# An antibody Fv and its variants against a DUF1918 domain-containing protein

The starting design is an antibody Fv that sits across the strands and adjoining loops of a DUF1918 domain-containing protein. All structures and effects on binding here are computed, not measured. Numbering runs sequentially along each chain, without an antibody scheme.

Target: MEAVELKQTIQLAVGDTLVSATGSVYEITKLARVGRGIRVHYVTEAGHAGRFTAAPDAVTRVRRSGSLQAA

Starting design: VH: EVTLKESGPALVKPTQTLTLTCTFSGFSLSTSVILMGWIRQPPGKALEWLANIWSSGTKNYNPSLKNRLTISKDTSKNQVVLTMTNMDPVDTATYYCARVKISRILVWGQGTMVTVSS VL: DIQMTQSPSSLSASVGDRVTITCLASEDIKDILAWYQQKPGKAPKLLIYAASYLQSGVPSRFSGSGSGTDYTLTISSLQPEDFATYYCQQSRSLPITFGGGTKVEIK

This is the structural model for those sequences.
């Protein structure tokens, strides 16, 4: 899957698209520091908003920005 | 560069079915997770969201349009198609195809004006 | 459905003025709000997403702020090319809804 890269939570930005292991898609809408963790707010393709908190060094799957240029 | 172009009839009679096609370039629905959408704007009025379709095939519709809408894609032709049944003069609007993300609309087509009159 | 109430509906301002446009959501939209500019006869253009993030290529005189239900678009120094209608949009929940628009005219 060339369309996916791994990022640590601290490297995420608002507007990034996360991809679950099953291929579900989440768009980051807000990032906040919460204690020693980072709270990641997102919205899903089904229109549901949610959040999770992860350690700054935890690894997430992110859709690579260059993947939208592949035809 | 991403381009989007709407095509379809400029004039539709009441009760007829409208079919609009969006032809796009600069990206492919087959190689990434992409959301496409349709928005309309009646003359001099605000924007109204109609439908979205994901490259996965997942669809979302504006519930106010009472199942009058069908959105589909043809990945091999780089097209997204909107069908709207039982057209009425109040549906007169400019119809926009768009490349969207969940939280924002990135690229809009030029729009196509559709007039519904007898 | 989340209603978006935009104010003012129109305004007149001079080149160089600071312009502020507000958008009120009927419920908390968690900063999931975008702003668009639309010039007559043209499609809208994205300015701001996630309440405060400037879209690439948009001049820095545009900024967004707010949280919860109350959001603001600010143009710090109005330019001649900024005459347009501005729309806010929420996508916190479906259906996606827009504000009624704010028309900005030069005095």
């Amino acid at each position: 899957m060339e369309a996916v890269e791994l990022k640590q939570t601290i490297q995420l930005a608002v507007g990034d698209t996360l991809v679950s292991a099953t291929g579900s898609v989440y768009e980051i809408t807000k990032l906040a520091r919460v204690g020693r963790g980072i709270r990641v707010h997102y919205v899903t393709e089904a229109g549901h908003a949610g959040r999770f908190t992860a350690a700054p060094d935890a690894v997430t799957r992110v859709r690579r920005s260059g993947s939208l240029q592949a035809a | 560069e991403v381009t989007l172009k709407e095509s379809g009839p400029a004039l539709v009679k009441p009760t007829q079915t409208l079919t609009l096609t969006c032809t796009f370039s600069g990206f492919s629905l087959s190689t990434s997770v992409i959301l496409m959408g349709w928005i309309r704007q009646p003359p001099g009025k605000a924007l109204e969201w109609l439908a979205n379709i994901w490259s996965s095939g997942t669809k979302n519709y504006n519930p106010s349009l009472k199942n009058r809408l069908t959105i589909s894609k043809d990945t091999s032709k780089n097209q997204v198609v909107l069908t709207m049944t039982n057209m009425d003069p109040v549906d007169t609007a400019t119809y926009y195809c768009a490349r969207v993300k969940i939280s924002r609309i990135l690229v809009w087509g030029q729009g196509t004006m559709v007039t519904v009159s007898s | 459905d989340i209603q978006m109430t935009q104010s003012p509906s129109s305004l007149s301002a001079s080149v160089g003025d600071r312009v502020t446009i507000t958008c009120l959501a009927s419920e908390d939209i968690k900063d999931i709000l975008a702003w668009y500019q639309q010039k007559p006869g043209k499609a809208p253009k994205l300015l701001i997403y996630a309440a405060s993030y400037l879209q690439s290529g948009v001049p820095s005189r545009f900024s967004g702020s707010g949280s919860g239900t109350d959001y603001t678009l600010t143009i710090s120094s109005l330019q001649p090319e900024d005459f347009a209608t501005y729309y806010c949009q929420q996508s916190r929940s479906l259906p996606i809804t827009f504000g009624g628009g704010t028309k900005v005219e030069i005095k």

CDR-H3 gathers around target Glu27: VH Lys101 lies against it, VH Ile102 and Ser103 hydrogen-bond to it, and VH Arg104 adds a salt bridge. VH Val33 meets target Arg63, and VH Trp54 covers target Val25 and Glu45. VL Tyr49 and Tyr53 rest on target Val14, while VL Ile32, Arg92 and Leu94 contact target Thr29, Ala49 and Gly47, respectively. Each design is compared with the reference, the best so far, beginning with this one.

## 1. VL D31N

The D31N change is predicted to be neutral for binding. VL Asp31, in CDR-L1, only grazes target Lys30, and the uncharged asparagine holds no steady contact. The backbone hydrogen bond from VH Val33 to target Arg63 also disappears at no apparent cost. The reference stands.

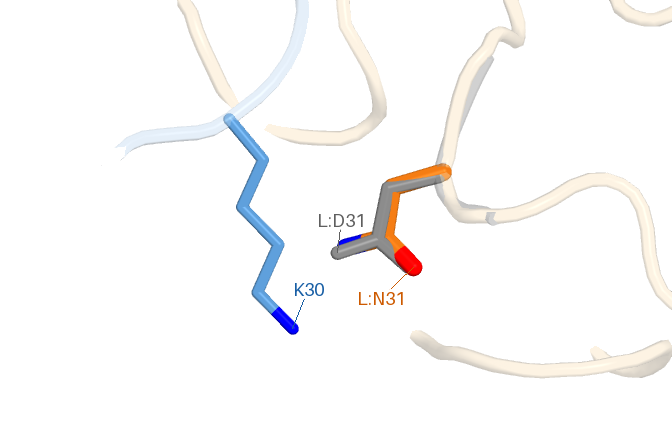
VL D31N, with the old side chain in gray, the new one in orange and target Lys30 in blue. Each close-up shows one of several predicted models, with close polar atoms joined by dashes; some don't hold up in repeat predictions, and the text doesn't count them.

## 2. VL S91I

In terms of predicted binding, S91I is a step backward from the reference. VL Ser91, in CDR-L3, just brushes target Val43. With isoleucine the Fv cannot be placed reliably, so crowding by the larger, branched side chain is only an inference. Serine stays.

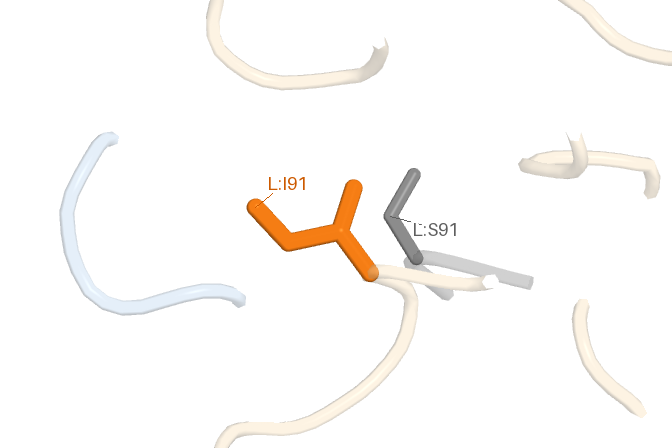
VL S91I, with no target residue near enough to be drawn.

## 3. VH V33G

The V33G variant is expected to bind less tightly than the reference. VH Val33, in CDR-H1, leans on target Arg63 and hydrogen-bonds to it through the backbone. Glycine leaves the binding mode uncertain, perhaps because it removes the packing surface and loosens the loop. Valine is kept.

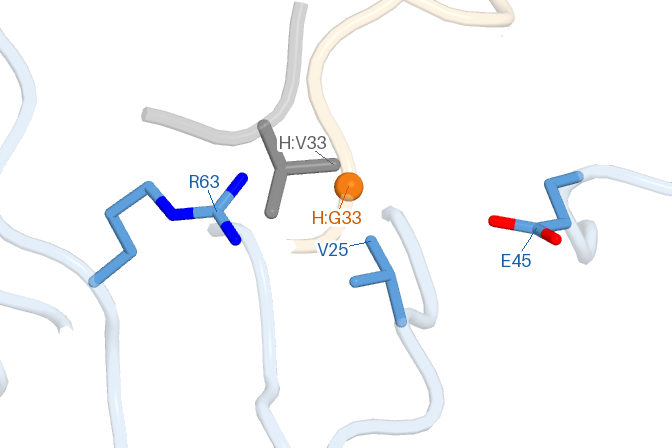
VH V33G with target Val25, Glu45 and Arg63.

## 4. VH I102Y

I102Y yields a binder predicted to grip the target less firmly than the reference. Besides its backbone bond to target Glu27, VH Ile102 nestles among target Glu27, Val43, Thr44 and Glu45. Tyrosine gives no well-defined complex, and I suspect its ring is too large for the space. Isoleucine remains.

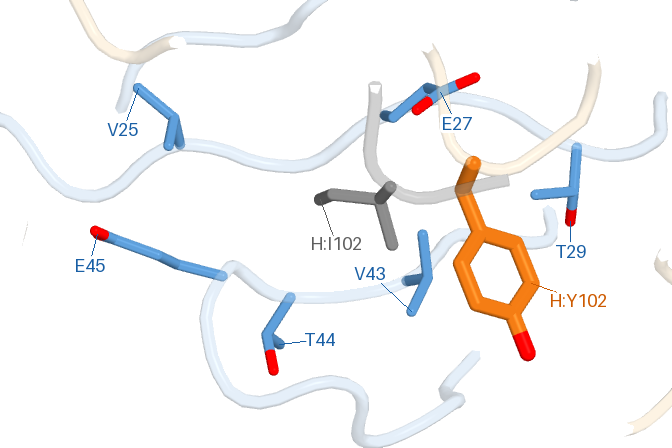
VH I102Y among target Val25, Glu27, Thr29, Val43, Thr44 and Glu45.

## 5. VH K101Q

The K101Q change hurts predicted binding. VH Lys101 hydrogen-bonds to target Thr17 and the Gly15 backbone, though it sits near the like-charged target Arg63. Glutamine would remove that repulsion, yet gives no dependable model of the complex. A long, positive side chain against target Glu27 may matter more. Lysine stays.

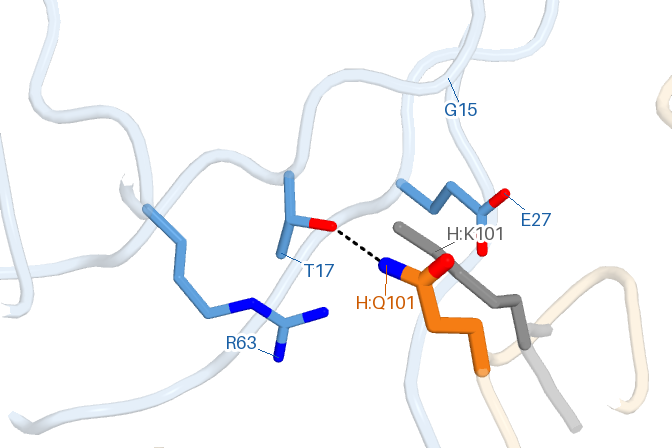
VH K101Q with target Gly15, Thr17, Glu27 and Arg63.

## 6. VL Y53F

For predicted binding, Y53F is neither a gain nor a loss. Either ring at this CDR-L2 position rests on target Val14, suggesting that the hydroxyl adds little to a nonpolar contact. VH Val33 loses its hydrogen bond to target Arg63. The reference keeps tyrosine.

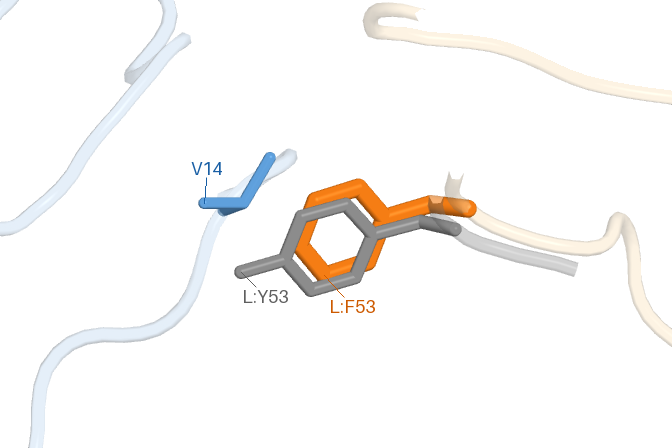
VL Y53F beside target Val14.

## 7. VL R92N

The R92N variant is expected to bind more tightly than the reference. In CDR-L3, VL Arg92 lies against target Ala49, whereas asparagine lightly skims target Val43, Gly47, His48 and Ala49. The hydrogen bond from VH Val33 to target Arg63 is lost. These contacts do not explain the gain. The design becomes the reference.

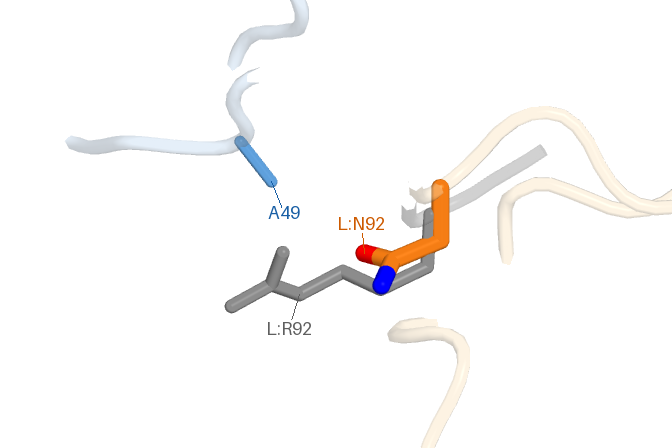
VL R92N beside target Ala49.

## 8. VH L106S

L106S yields a binder predicted to grip far less firmly than the reference. VH Leu106 has no steady target contact, yet serine leaves the Fv without a convincing placement. Direct contacts cannot account for this, although the hydrophobic leucine may support the shape of CDR-H3. It is retained.

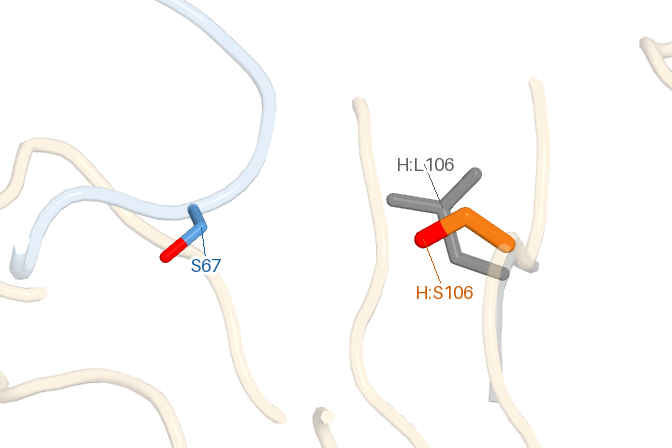
VH L106S with target Ser67.

## 9. VL Y49S

The Y49S change is predicted to hurt binding. In the current reference, the framework residue VL Tyr49 makes only glancing contact with target Val14 and Gly15. With serine the complex is poorly defined, possibly because the ring fills space and braces neighboring loops. Tyrosine stays.

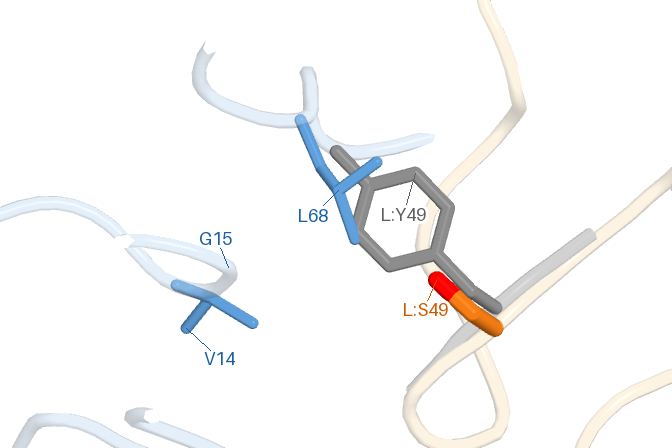
VL Y49S with target Val14, Gly15 and Leu68.

## 10. VL K30D

In terms of computed binding, K30D improves on the reference. VL Lys30, in CDR-L1, scarcely reaches target Ala49. Aspartate instead forms a salt bridge with the target's own Lys30 and a hydrogen bond to target His41, so complementary charge is the likely benefit. Elsewhere, VL Asp31 settles against target Lys30, and VH Ser56 gains a hydrogen bond to target Glu45. The substitution joins VL R92N in the reference.

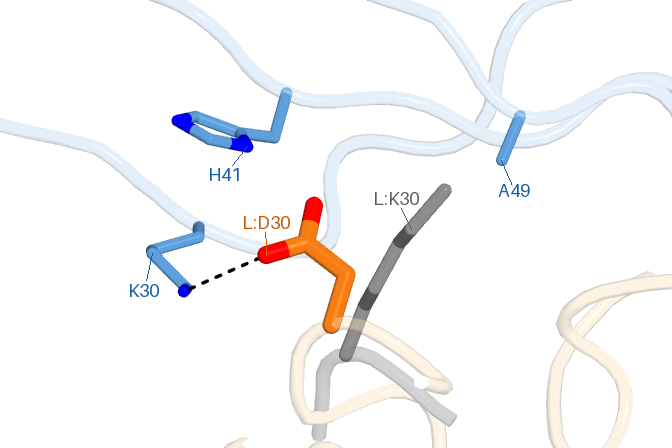
VL K30D with target Lys30, His41 and Ala49.

## 11. VH S103R

The S103R variant is expected to bind far less tightly than the reference. VH Ser103 holds target Glu27 through both backbone and hydroxyl. Arginine offers an opposite charge to the glutamate but produces no credible bound arrangement. It is probably too bulky for this close approach by CDR-H3, and serine remains.

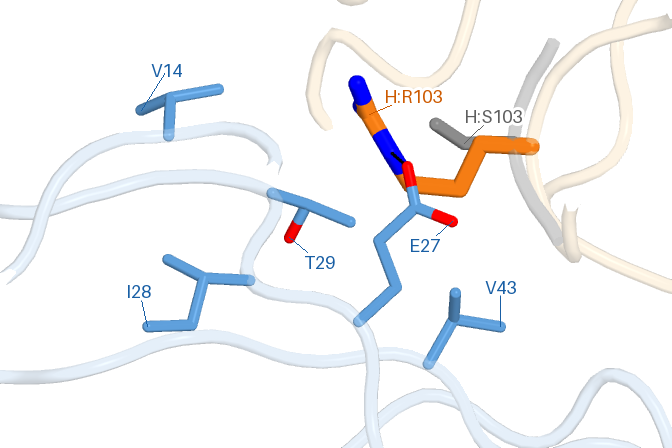
VH S103R with target Val14, Glu27, Ile28, Thr29 and Val43.

## 12. VH L35D

L35D yields a binder predicted to grip far more firmly than the reference. VH Leu35, in CDR-H1, has no persistent target contact, while aspartate just reaches target Arg63. Meanwhile, VH Val33 loses its packing against target Val25, and VH Lys101 its bond to the target Gly15 backbone. Attraction to the arginine is plausible, but so light a contact hardly explains the size of the gain. The substitution is carried forward.

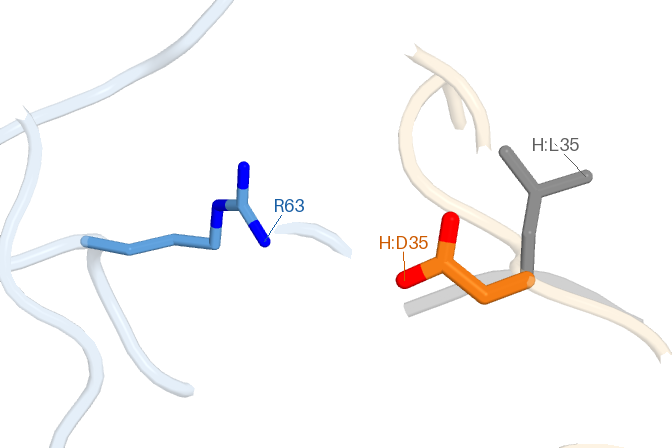
VH L35D with target Arg63.

## 13. VH T58S

The T58S change is computed to be neutral for binding. VH Thr58, in CDR-H2, hydrogen-bonds to target Glu45, which serine only brushes. The bond may be dispensable because VH Trp54, Ser56 and Asn60 also engage that residue. The reference keeps threonine.

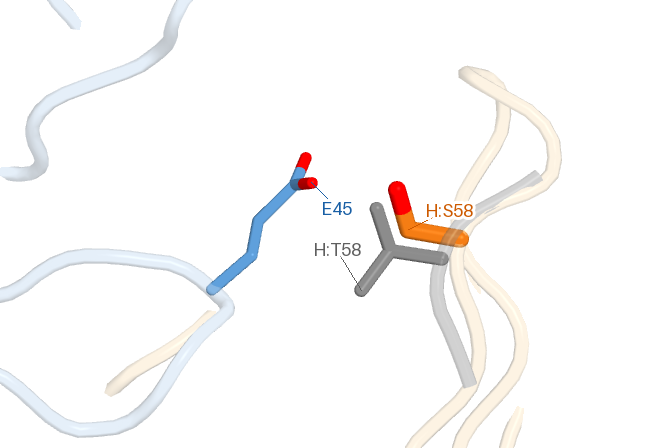
VH T58S beside target Glu45.

## 14. VL N92R

In predicted binding, N92R neither gains nor loses against the reference. The restored arginine trades asparagine's light contacts for packing against target Ala49. VH Lys101 regains its bond to the target Gly15 backbone, and VL Tyr49 again rests on target Val14. Asparagine's earlier advantage therefore seems to depend on the surrounding sequence. The reference retains VL Asn92.

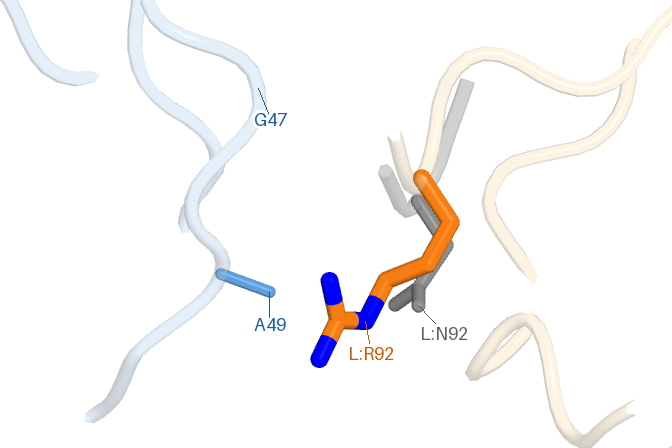
VL N92R with target Gly47 and Ala49.

## 15. VH K101N

The K101N variant is expected to bind less tightly than the reference. VH Lys101 still lies against target Glu27, though without its original hydrogen bonds, and the shorter, neutral asparagine hardly reaches it. Together with the glutamine result, this suggests that length, positive charge or both matter here. Lysine is kept.

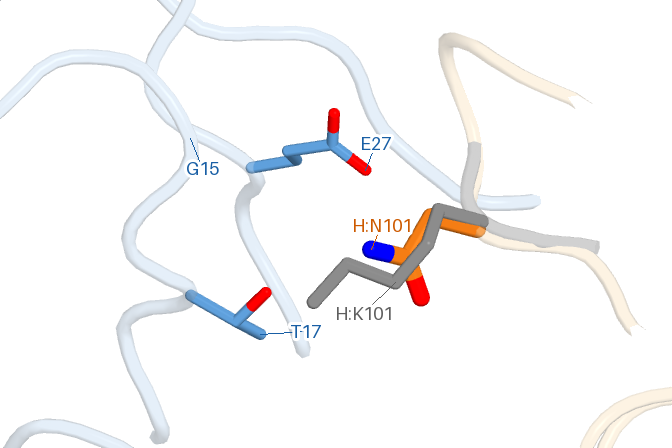
VH K101N with target Gly15, Thr17 and Glu27.

## The final design and what the target wants

Design 12, carrying VH L35D, VL K30D and VL R92N, is the best overall. Its interface is confidently modelled, and its predicted binding is far better than that of the starting design.

Final sequence: VH: EVTLKESGPALVKPTQTLTLTCTFSGFSLSTSVIDMGWIRQPPGKALEWLANIWSSGTKNYNPSLKNRLTISKDTSKNQVVLTMTNMDPVDTATYYCARVKISRILVWGQGTMVTVSS VL: DIQMTQSPSSLSASVGDRVTITCLASEDIDDILAWYQQKPGKAPKLLIYAASYLQSGVPSRFSGSGSGTDYTLTISSLQPEDFATYYCQQSNSLPITFGGGTKVEIK

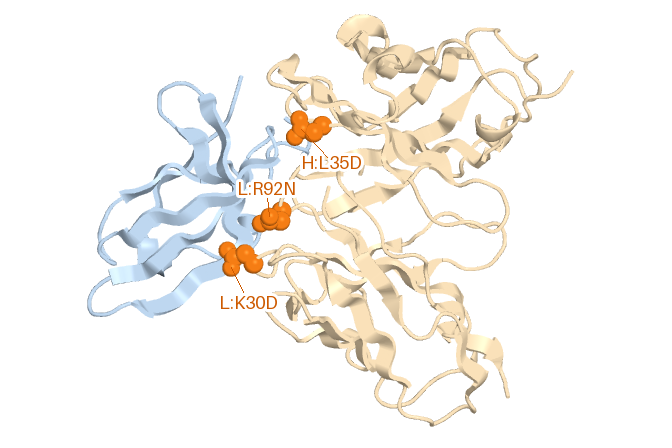
The whole final complex, with the target in pale blue, the binder in pale orange and side chains that differ from the start as orange spheres.

The predictions favor a CDR-H3 fitted closely around target Glu27, with long, positive VH Lys101, aliphatic VH Ile102 and small, hydrogen-bonding VH Ser103. VH Arg104 supplies a salt bridge there, though no substitution tests it. Around this core, they favor acidic side chains near the target's basic ones: VL Asp30 by target Lys30 and His41, and VH Asp35 near target Arg63. CDR-H2 offers polar groups to target Glu45, and either tyrosine or phenylalanine at VL 53 covers target Val14. In the final setting, VH 58 tolerates serine and VL 92 accepts arginine.

The predictions disfavor extra bulk at VH 102, VH 103 and VL 91, and neutral amides at VH 101. They also argue against trimming VH Val33, VL Tyr49 or especially VH Leu106, which appears important even without a steady contact with the target.